Mutations in a minibinder directed at an archaeal YbaK domain protein

The surface covered by the binder was rich in lysines and also included a patch of aliphatic and aromatic side chains, spread over helices, strands and loops. It belongs to a YbaK/aminoacyl-tRNA synthetase-associated domain-containing protein from a Candidatus Bathyarchaeota archaeon. All structures and effects on binding described here were computed, and none was measured in a laboratory.

Target sequence: MNGLDKVEKFIKDYNVEGEFLRLDRYTKSSNDASKAVGIPKNHIVKTIIVIGSDNKPYAILLPGDKKINYDKLKKILKVRDVKLASFEVVKNTTGLEPGEVSPFTEEIKGLTCILDSSVTGKDIIVVGGGSHYTLIRTKTSEIIRTLKPIIAEISK

Starting sequence of the 65-residue minibinder: MEKLKEKLTKSVSADFKENHLKKEESVFRHIFMEAIEDLEDEGIKVSEADEKKLFKEVKKEVFSQ

Backbone model:
Amino acid sequence: MNGLDKVEKFIKDYNVEGEFLRLDRYTKSSNDASKAVGIPKNHIVKTIIVIGSDNKPYAILLPGDKKINYDKLKKILKVRDVKLASFEVVKNTTGLEPGEVSPFTEEIKGLTCILDSSVTGKDIIVVGGGSHYTLIRTKTSEIIRTLKPIIAEISK
Amino acid sequence: MEKLKEKLTKSVSADFKENHLKKEESVFRHIFMEAIEDLEDEGIKVSEADEKKLFKEVKKEVFSQ
């Protein structure tokens, strides 16, 4: 099952309110996504996979214009150290490549998810859609409803 | 190119120190790509070929510190 199939199945299974945005060009970054769909970078919500020193994967969701605050994240996760997952670990954990990751998959739902608190102030957001050519316009409330993330200030 | 390398090395090194990050490839890759996006925000576009070259050179510099 490819990334698009995983996302489409999740959206159907959980009745996610959202719109697939199909792009005519490859996207690999929040800047690319922002330009492709004509929305501010801070309404792009990226999904980053990290590995804690407890050897567990976590999904970190934060705005495209922000960066992970590792000191805050370590405290929220109650771990001594955090590192970004390698491409291989992302693929093995999510079935997707780093630039394709969507929060709307069973694999992400199965992780402990952290949502940066700055996202809760946004109604409409855009997330990865399961391929380098697909995004999803949705609501922050759909992320919260389906993933039930820990909401915390983990960005800088 | 040499000015870009120096700018990226300085930025990435500062992030590693500020956030107390371990010098590991996966962490470096993420931090480096964030620095590339910062350049794009400033209006500086880096080709994929230059990005690959800068990745290798900046990593060598940052990890030697």

In the starting model, the binder's first helix met target Y70 and its third reached target K28. The second helix made most of the contacts, resting a histidine on target I48 and L84 and presenting acidic residues to target N31, K41 and K67. Each variant was compared with its parent, the best design up to that point.

The first variant combined D to E at position 15 in helix 1 with I to F at position 31 in helix 2. Neither original residue had a steady target contact. The modelled interface improved, and this variant became the parent. Binder E15 and E18 gained salt bridges to target K156, and F31 packed against target Y70. Binder N19 also gained hydrogen bonds, although some contacts in helices 2 and 3 were lost. Both the longer acid and the aromatic ring plausibly extended the binder's reach, but their effects were not separated.

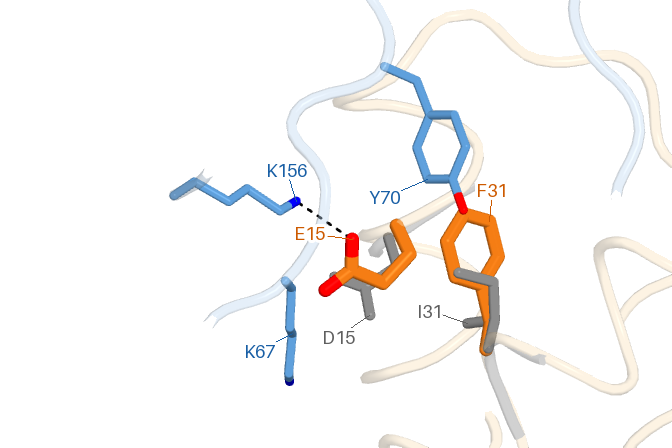
D to E at position 15 and I to F at position 31, with old side chains in gray, new ones in orange and target K67, Y70 and K156 in blue. Each close-up shows one of several predicted models, with close polar atoms joined by dashes; the text goes by what most predictions agree on, which may be fewer bonds.

H to N at position 20 altered a loop residue that lay against target D71, hydrogen bonded to it, and bonded to target K74 through its backbone. The mutation was predicted to destabilize the complex and was dropped. N20 only grazed K74, and binder V27 lost its packing with target L84. Asparagine probably could not reproduce the ring's fit against D71.

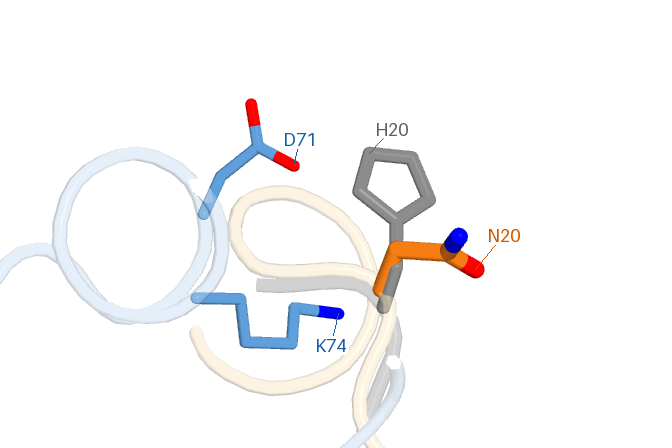
H to N at position 20, beside target D71 and K74.

N to L at position 19 was paired with V to T at position 27. In helix 1, N19 had packed against target Y70 and hydrogen bonded to its backbone, while its own backbone bonded to target K74. In helix 2, V27 had touched target L84. The predicted effect was strongly negative, and the binder could not be placed reliably. Leucine lacks the amide's hydrogen bonding and threonine adds polarity to a nonpolar contact, so either could have been responsible.

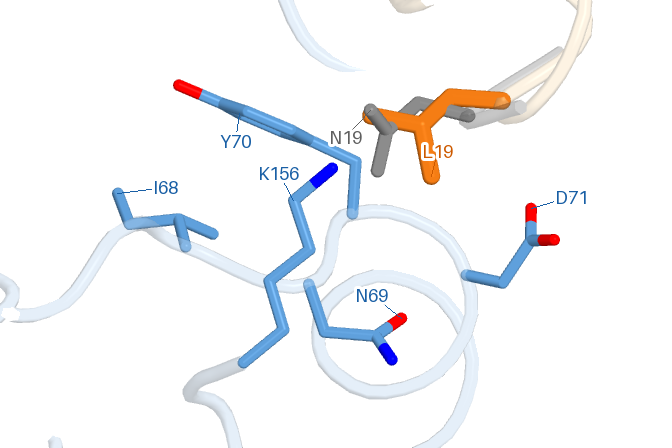
N to L at position 19, overlaid on the parent's pose near target I68, N69, Y70, D71 and K156.

E to Q at position 24 changed a loop residue touching target K83, and D to E at position 41 lengthened a helix 2 acid paired with target K41. Together they were expected to hurt badly. No dependable binding geometry emerged, so contacts could not distinguish the cost of the lost charge from that of the added length.

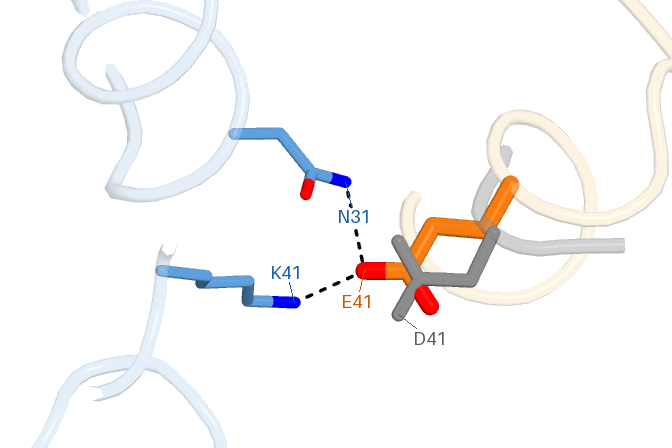
D to E at position 41, with target N31 and K41.

H to K at position 20 again replaced the histidine that engaged target D71 and K74. The modelled interface deteriorated. The lysine made only glancing contact with target D71, K74 and D81, forming no salt bridge. As with asparagine, the result suggested that the ring's shape and hydrogen bonding were hard to replace.

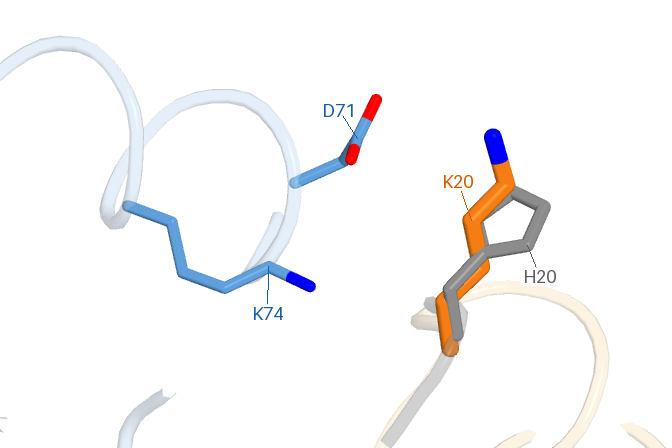
H to K at position 20, beside target D71 and K74.

N to S at position 19 shortened the residue that met target Y70 and K74. This was predicted to stabilize the complex greatly, and the variant became the parent. S19 kept the Y70 packing and the backbone bond to K74, but not the bond to the Y70 backbone. Binder L21 and H30 gained packing with target V82 and I48, respectively, while binder H20 lost its bond to K74. A smaller side chain may have let the neighboring residues settle onto the nonpolar patch.

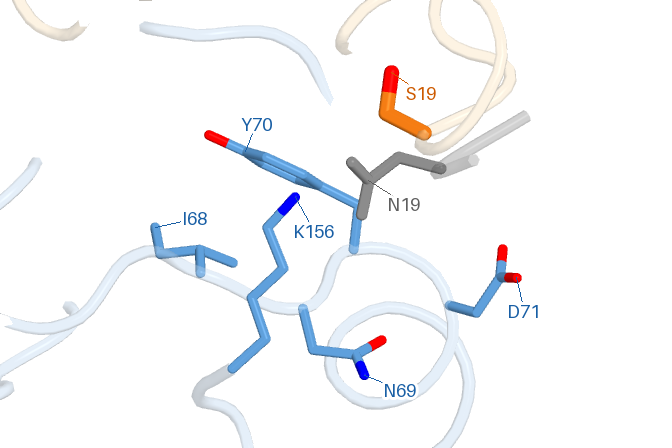
N to S at position 19, among target I68, N69, Y70, D71 and K156.

In helix 2, H to K at position 30 accompanied D to L at position 41. H30 had covered target I48 and L84, and D41 had bonded to target N31 and K41. The predicted effect was severely negative, with no trustworthy pose. Placing a charge on nonpolar side chains and removing a lysine's acidic partner were both plausible causes.

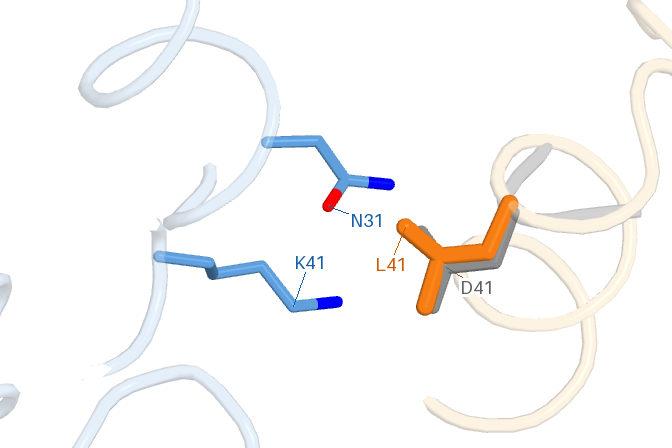
D to L at position 41, overlaid on the parent's pose near target N31 and K41.

E to D at position 48 shortened a helix 3 residue with no persistent target contact. The predicted effect was neutral, and the parent was retained. Binder D48 and E51 both gained salt bridges to target K28. Such pairs may add little where water competes for the charges.

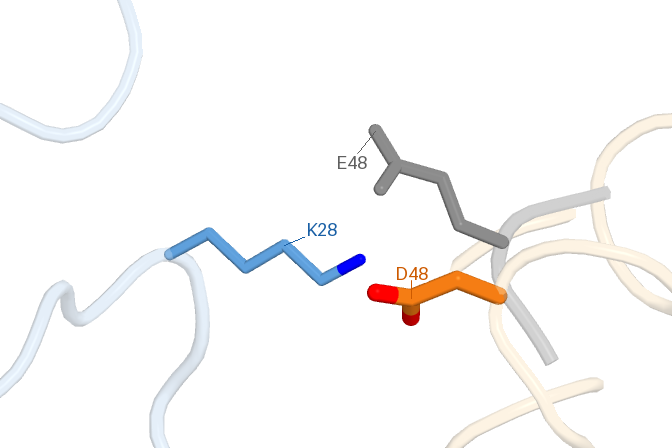
E to D at position 48, with target K28.

F to Y at position 55 added a hydroxyl to another helix 3 residue lacking a steady target contact. The modelled interface was essentially unchanged, and the mutation was not kept. Tyrosine also stayed clear of the target, which probably explained the indifference.

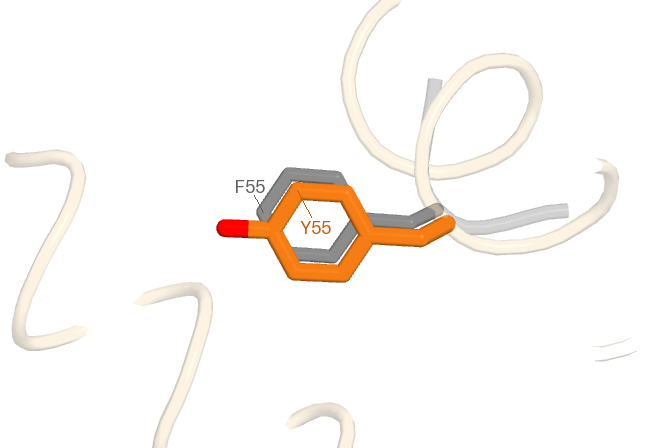
F to Y at position 55, with no target residue near enough to draw.

In helix 1, E to Y at position 15 was combined with S to L at position 19. E15 had paired with target K156, and S19 had contacted target Y70 and K74. The modelled interface deteriorated sharply. The binder shifted, gaining contacts with target F87 and L84 but losing the K156 salt bridges and the packing of its own L21. Y15 only brushed target K67 and K156, and L19 touched Y70 without bonding to K74. Crowding at position 19 would fit the earlier variants, though the lost charge could also have mattered.

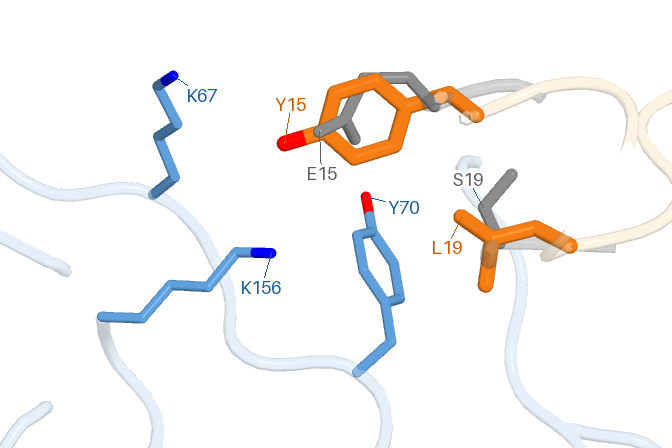
S to L at position 19 and E to Y at position 15, with the parent overlaid on the new pose near target K67, Y70 and K156.

S to E at position 19, beside target Y70 and K74, came with E to L at position 34, a helix 2 residue lying against target K67. The pair was predicted to destabilize the complex heavily, and the binder's placement became uncertain. Glutamate may have been too large for position 19, or K67 may have needed its acidic neighbor.

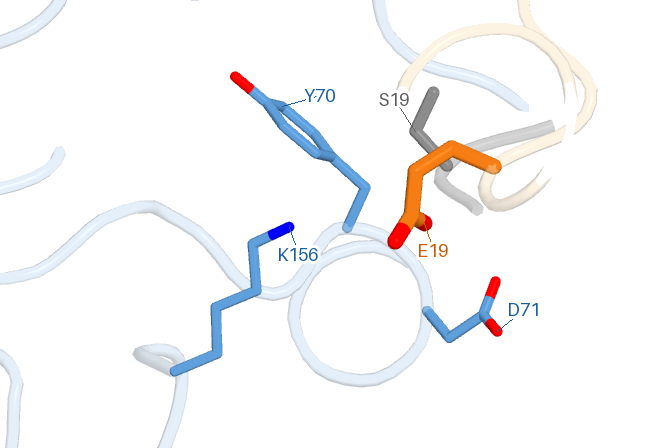
S to E at position 19, overlaid on the parent's pose near target Y70, D71 and K156.

V to A at position 27 trimmed a side chain touching target K83 and L84, and was joined by E to D at position 48, where the glutamate had no steady partner. The combination was expected to help and became the parent. A27 scarcely reached L84, and D48 paired with target K28. Binder E24 gained packing and a salt bridge with K83, and binder E37 met target S29. Because the position 48 mutation alone had been neutral, alanine probably made the difference, perhaps by letting the adjacent loop approach K83.

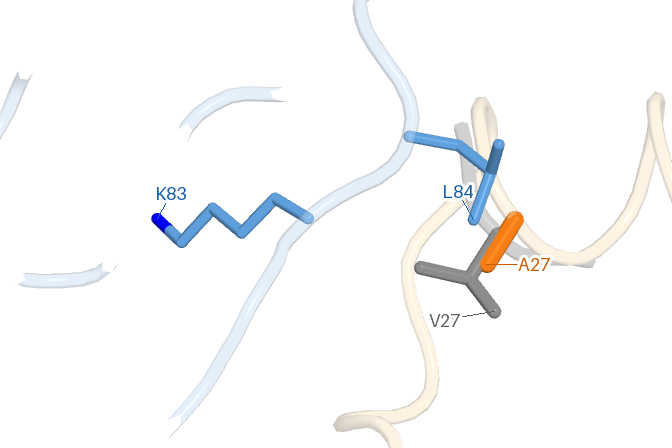
V to A at position 27, beside target K83 and L84.

E to D at position 34 and D to A at position 41 shortened two helix 2 residues, the former touching target K67 and the latter bonded to target N31 and K41. The predicted effect was negative. D34 still rested against K67, whereas A41 lost the salt bridge and hydrogen bond and merely skimmed N31. These losses offered a likely explanation, although neither mutation was tested alone.

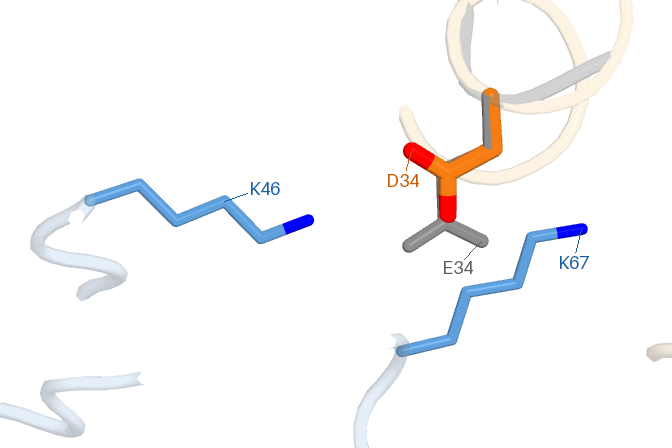
E to D at position 34, with target K46 and K67.

L to E at position 21 changed a loop residue packed against target Y70 and V82, while H to Q at position 30 changed the ring over target I48 and L84. This variant was expected to hurt considerably. E21 instead contacted target K83 and L84, bonding to the L84 backbone, and Q30 kept only L84. Despite some gains along helix 2, binder E24 lost K83 and binder S19 lost its bond to target K74. Poorer coverage of the nonpolar patch may have outweighed the new contacts.

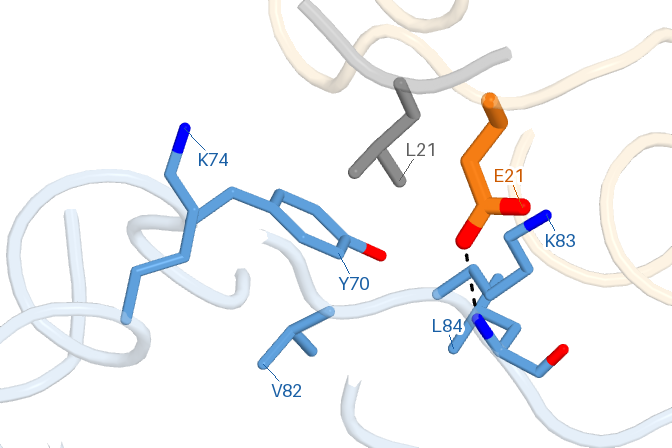
L to E at position 21, among target Y70, K74, V82, K83 and L84.

R to L at position 29 replaced a helix 2 residue leaning on target F87. Predicted stability was about the same, so the parent stood. Leucine kept that contact, and binder F31 gained one with target L84. The F87 ring apparently accepted either side chain as a packing partner.

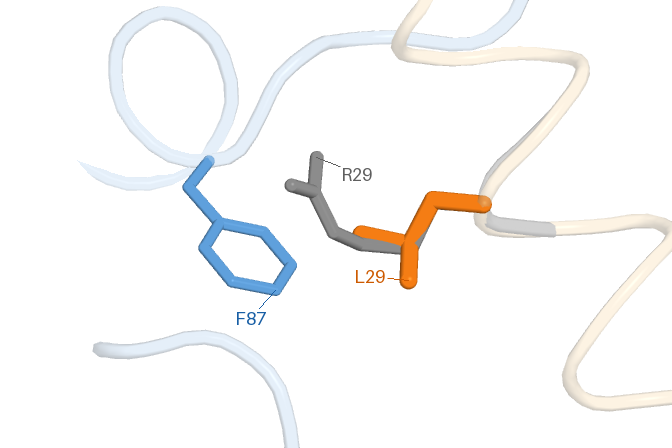
R to L at position 29, beside target F87.

L to V at position 21 shortened the loop residue spanning target Y70 and V82. It was expected neither to help nor to hurt and was not adopted. Valine retained Y70 but lost V82, while binder A27 gained packing with target L84, possibly in compensation.

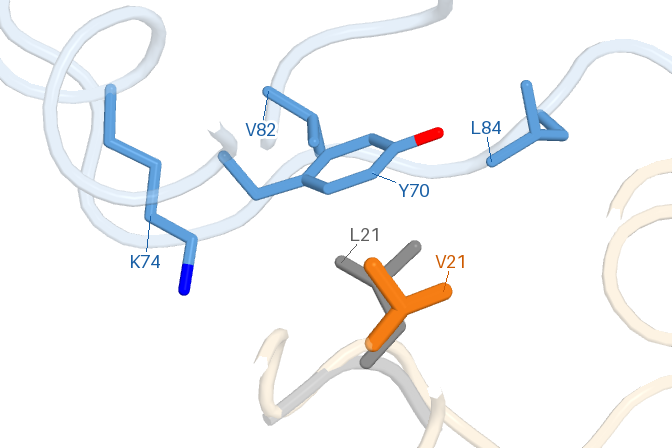
L to V at position 21, among target Y70, K74, V82 and L84.

E to Q at position 40 neutralized a helix 2 residue hydrogen bonded to target N31. The predicted effect was negligible, and the parent remained. Glutamine preserved the bond, suggesting that this contact did not require a charge.

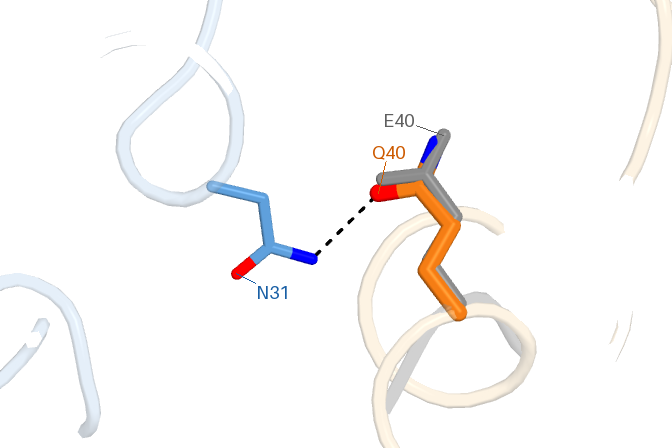
E to Q at position 40, with target N31.

H to L at position 20 was combined with S to F at position 26. In this parent, H20 only lightly touched target D71 and K74, while S26 in helix 2 sat against target L84 and S86 and hydrogen bonded to the L84 backbone. The modelled interface deteriorated greatly. L20 grazed K74, F26 lay against S86 and target F87 without the hydrogen bond, and binder E24 lost target K83. The bulky ring may have disrupted a close fit, but a cost at position 20 could not be excluded.

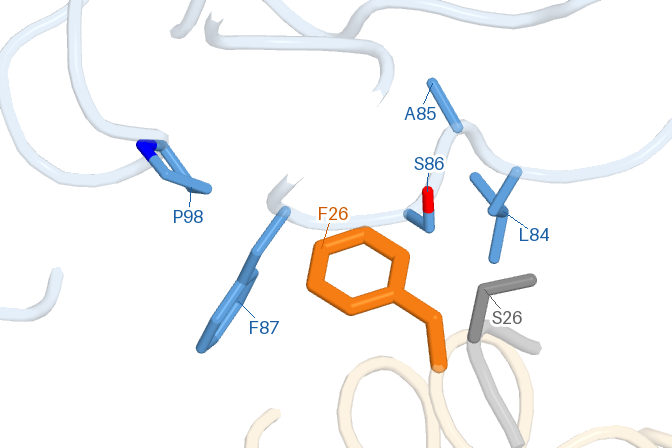
S to F at position 26, among target L84, A85, S86, F87 and P98.

The best design overall carried D to E at position 15, N to S at position 19, V to A at position 27, I to F at position 31 and E to D at position 48. Its interface was modelled with confidence and predicted to be much improved over the start.

Final sequence: MEKLKEKLTKSVSAEFKESHLKKEESAFRHFFMEAIEDLEDEGIKVSDADEKKLFKEVKKEVFSQ

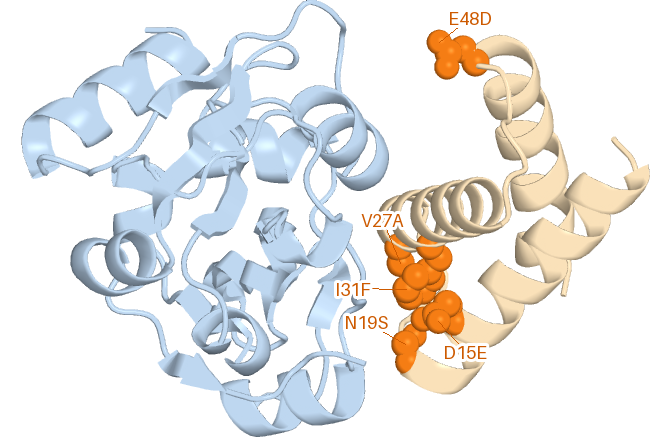
The final complex, with the target in pale blue, the binder in pale orange and side chains that differ from the start as orange spheres.

For this target, the predictions favored close nonpolar packing flanked by acidic residues. The packing came from an aliphatic side chain at binder position 21 and rings at 30 and 31, which together covered target Y70, V82, I48 and L84. Small residues were favored alongside them: most clearly serine at 19, probably alanine at 27, and more tentatively the hydrogen-bonding serine at 26. Among the binder's acids, those at 15 and 18 met target K156, that at 24 met K83, those at 34 and 38 met K67, and that at 41 met K41. Added salt bridges to target K28 brought no predicted gain alone, and binder positions 29, 40 and 55 tolerated the substitutions tried.

The predictions disfavored replacing binder H20 with asparagine or lysine. They also argued against larger side chains at 19 and 26, a charge at 21, loss of the ring at 30 and replacement of the aspartate at 41, although these cautions rested on paired mutations whose separate effects were unknown.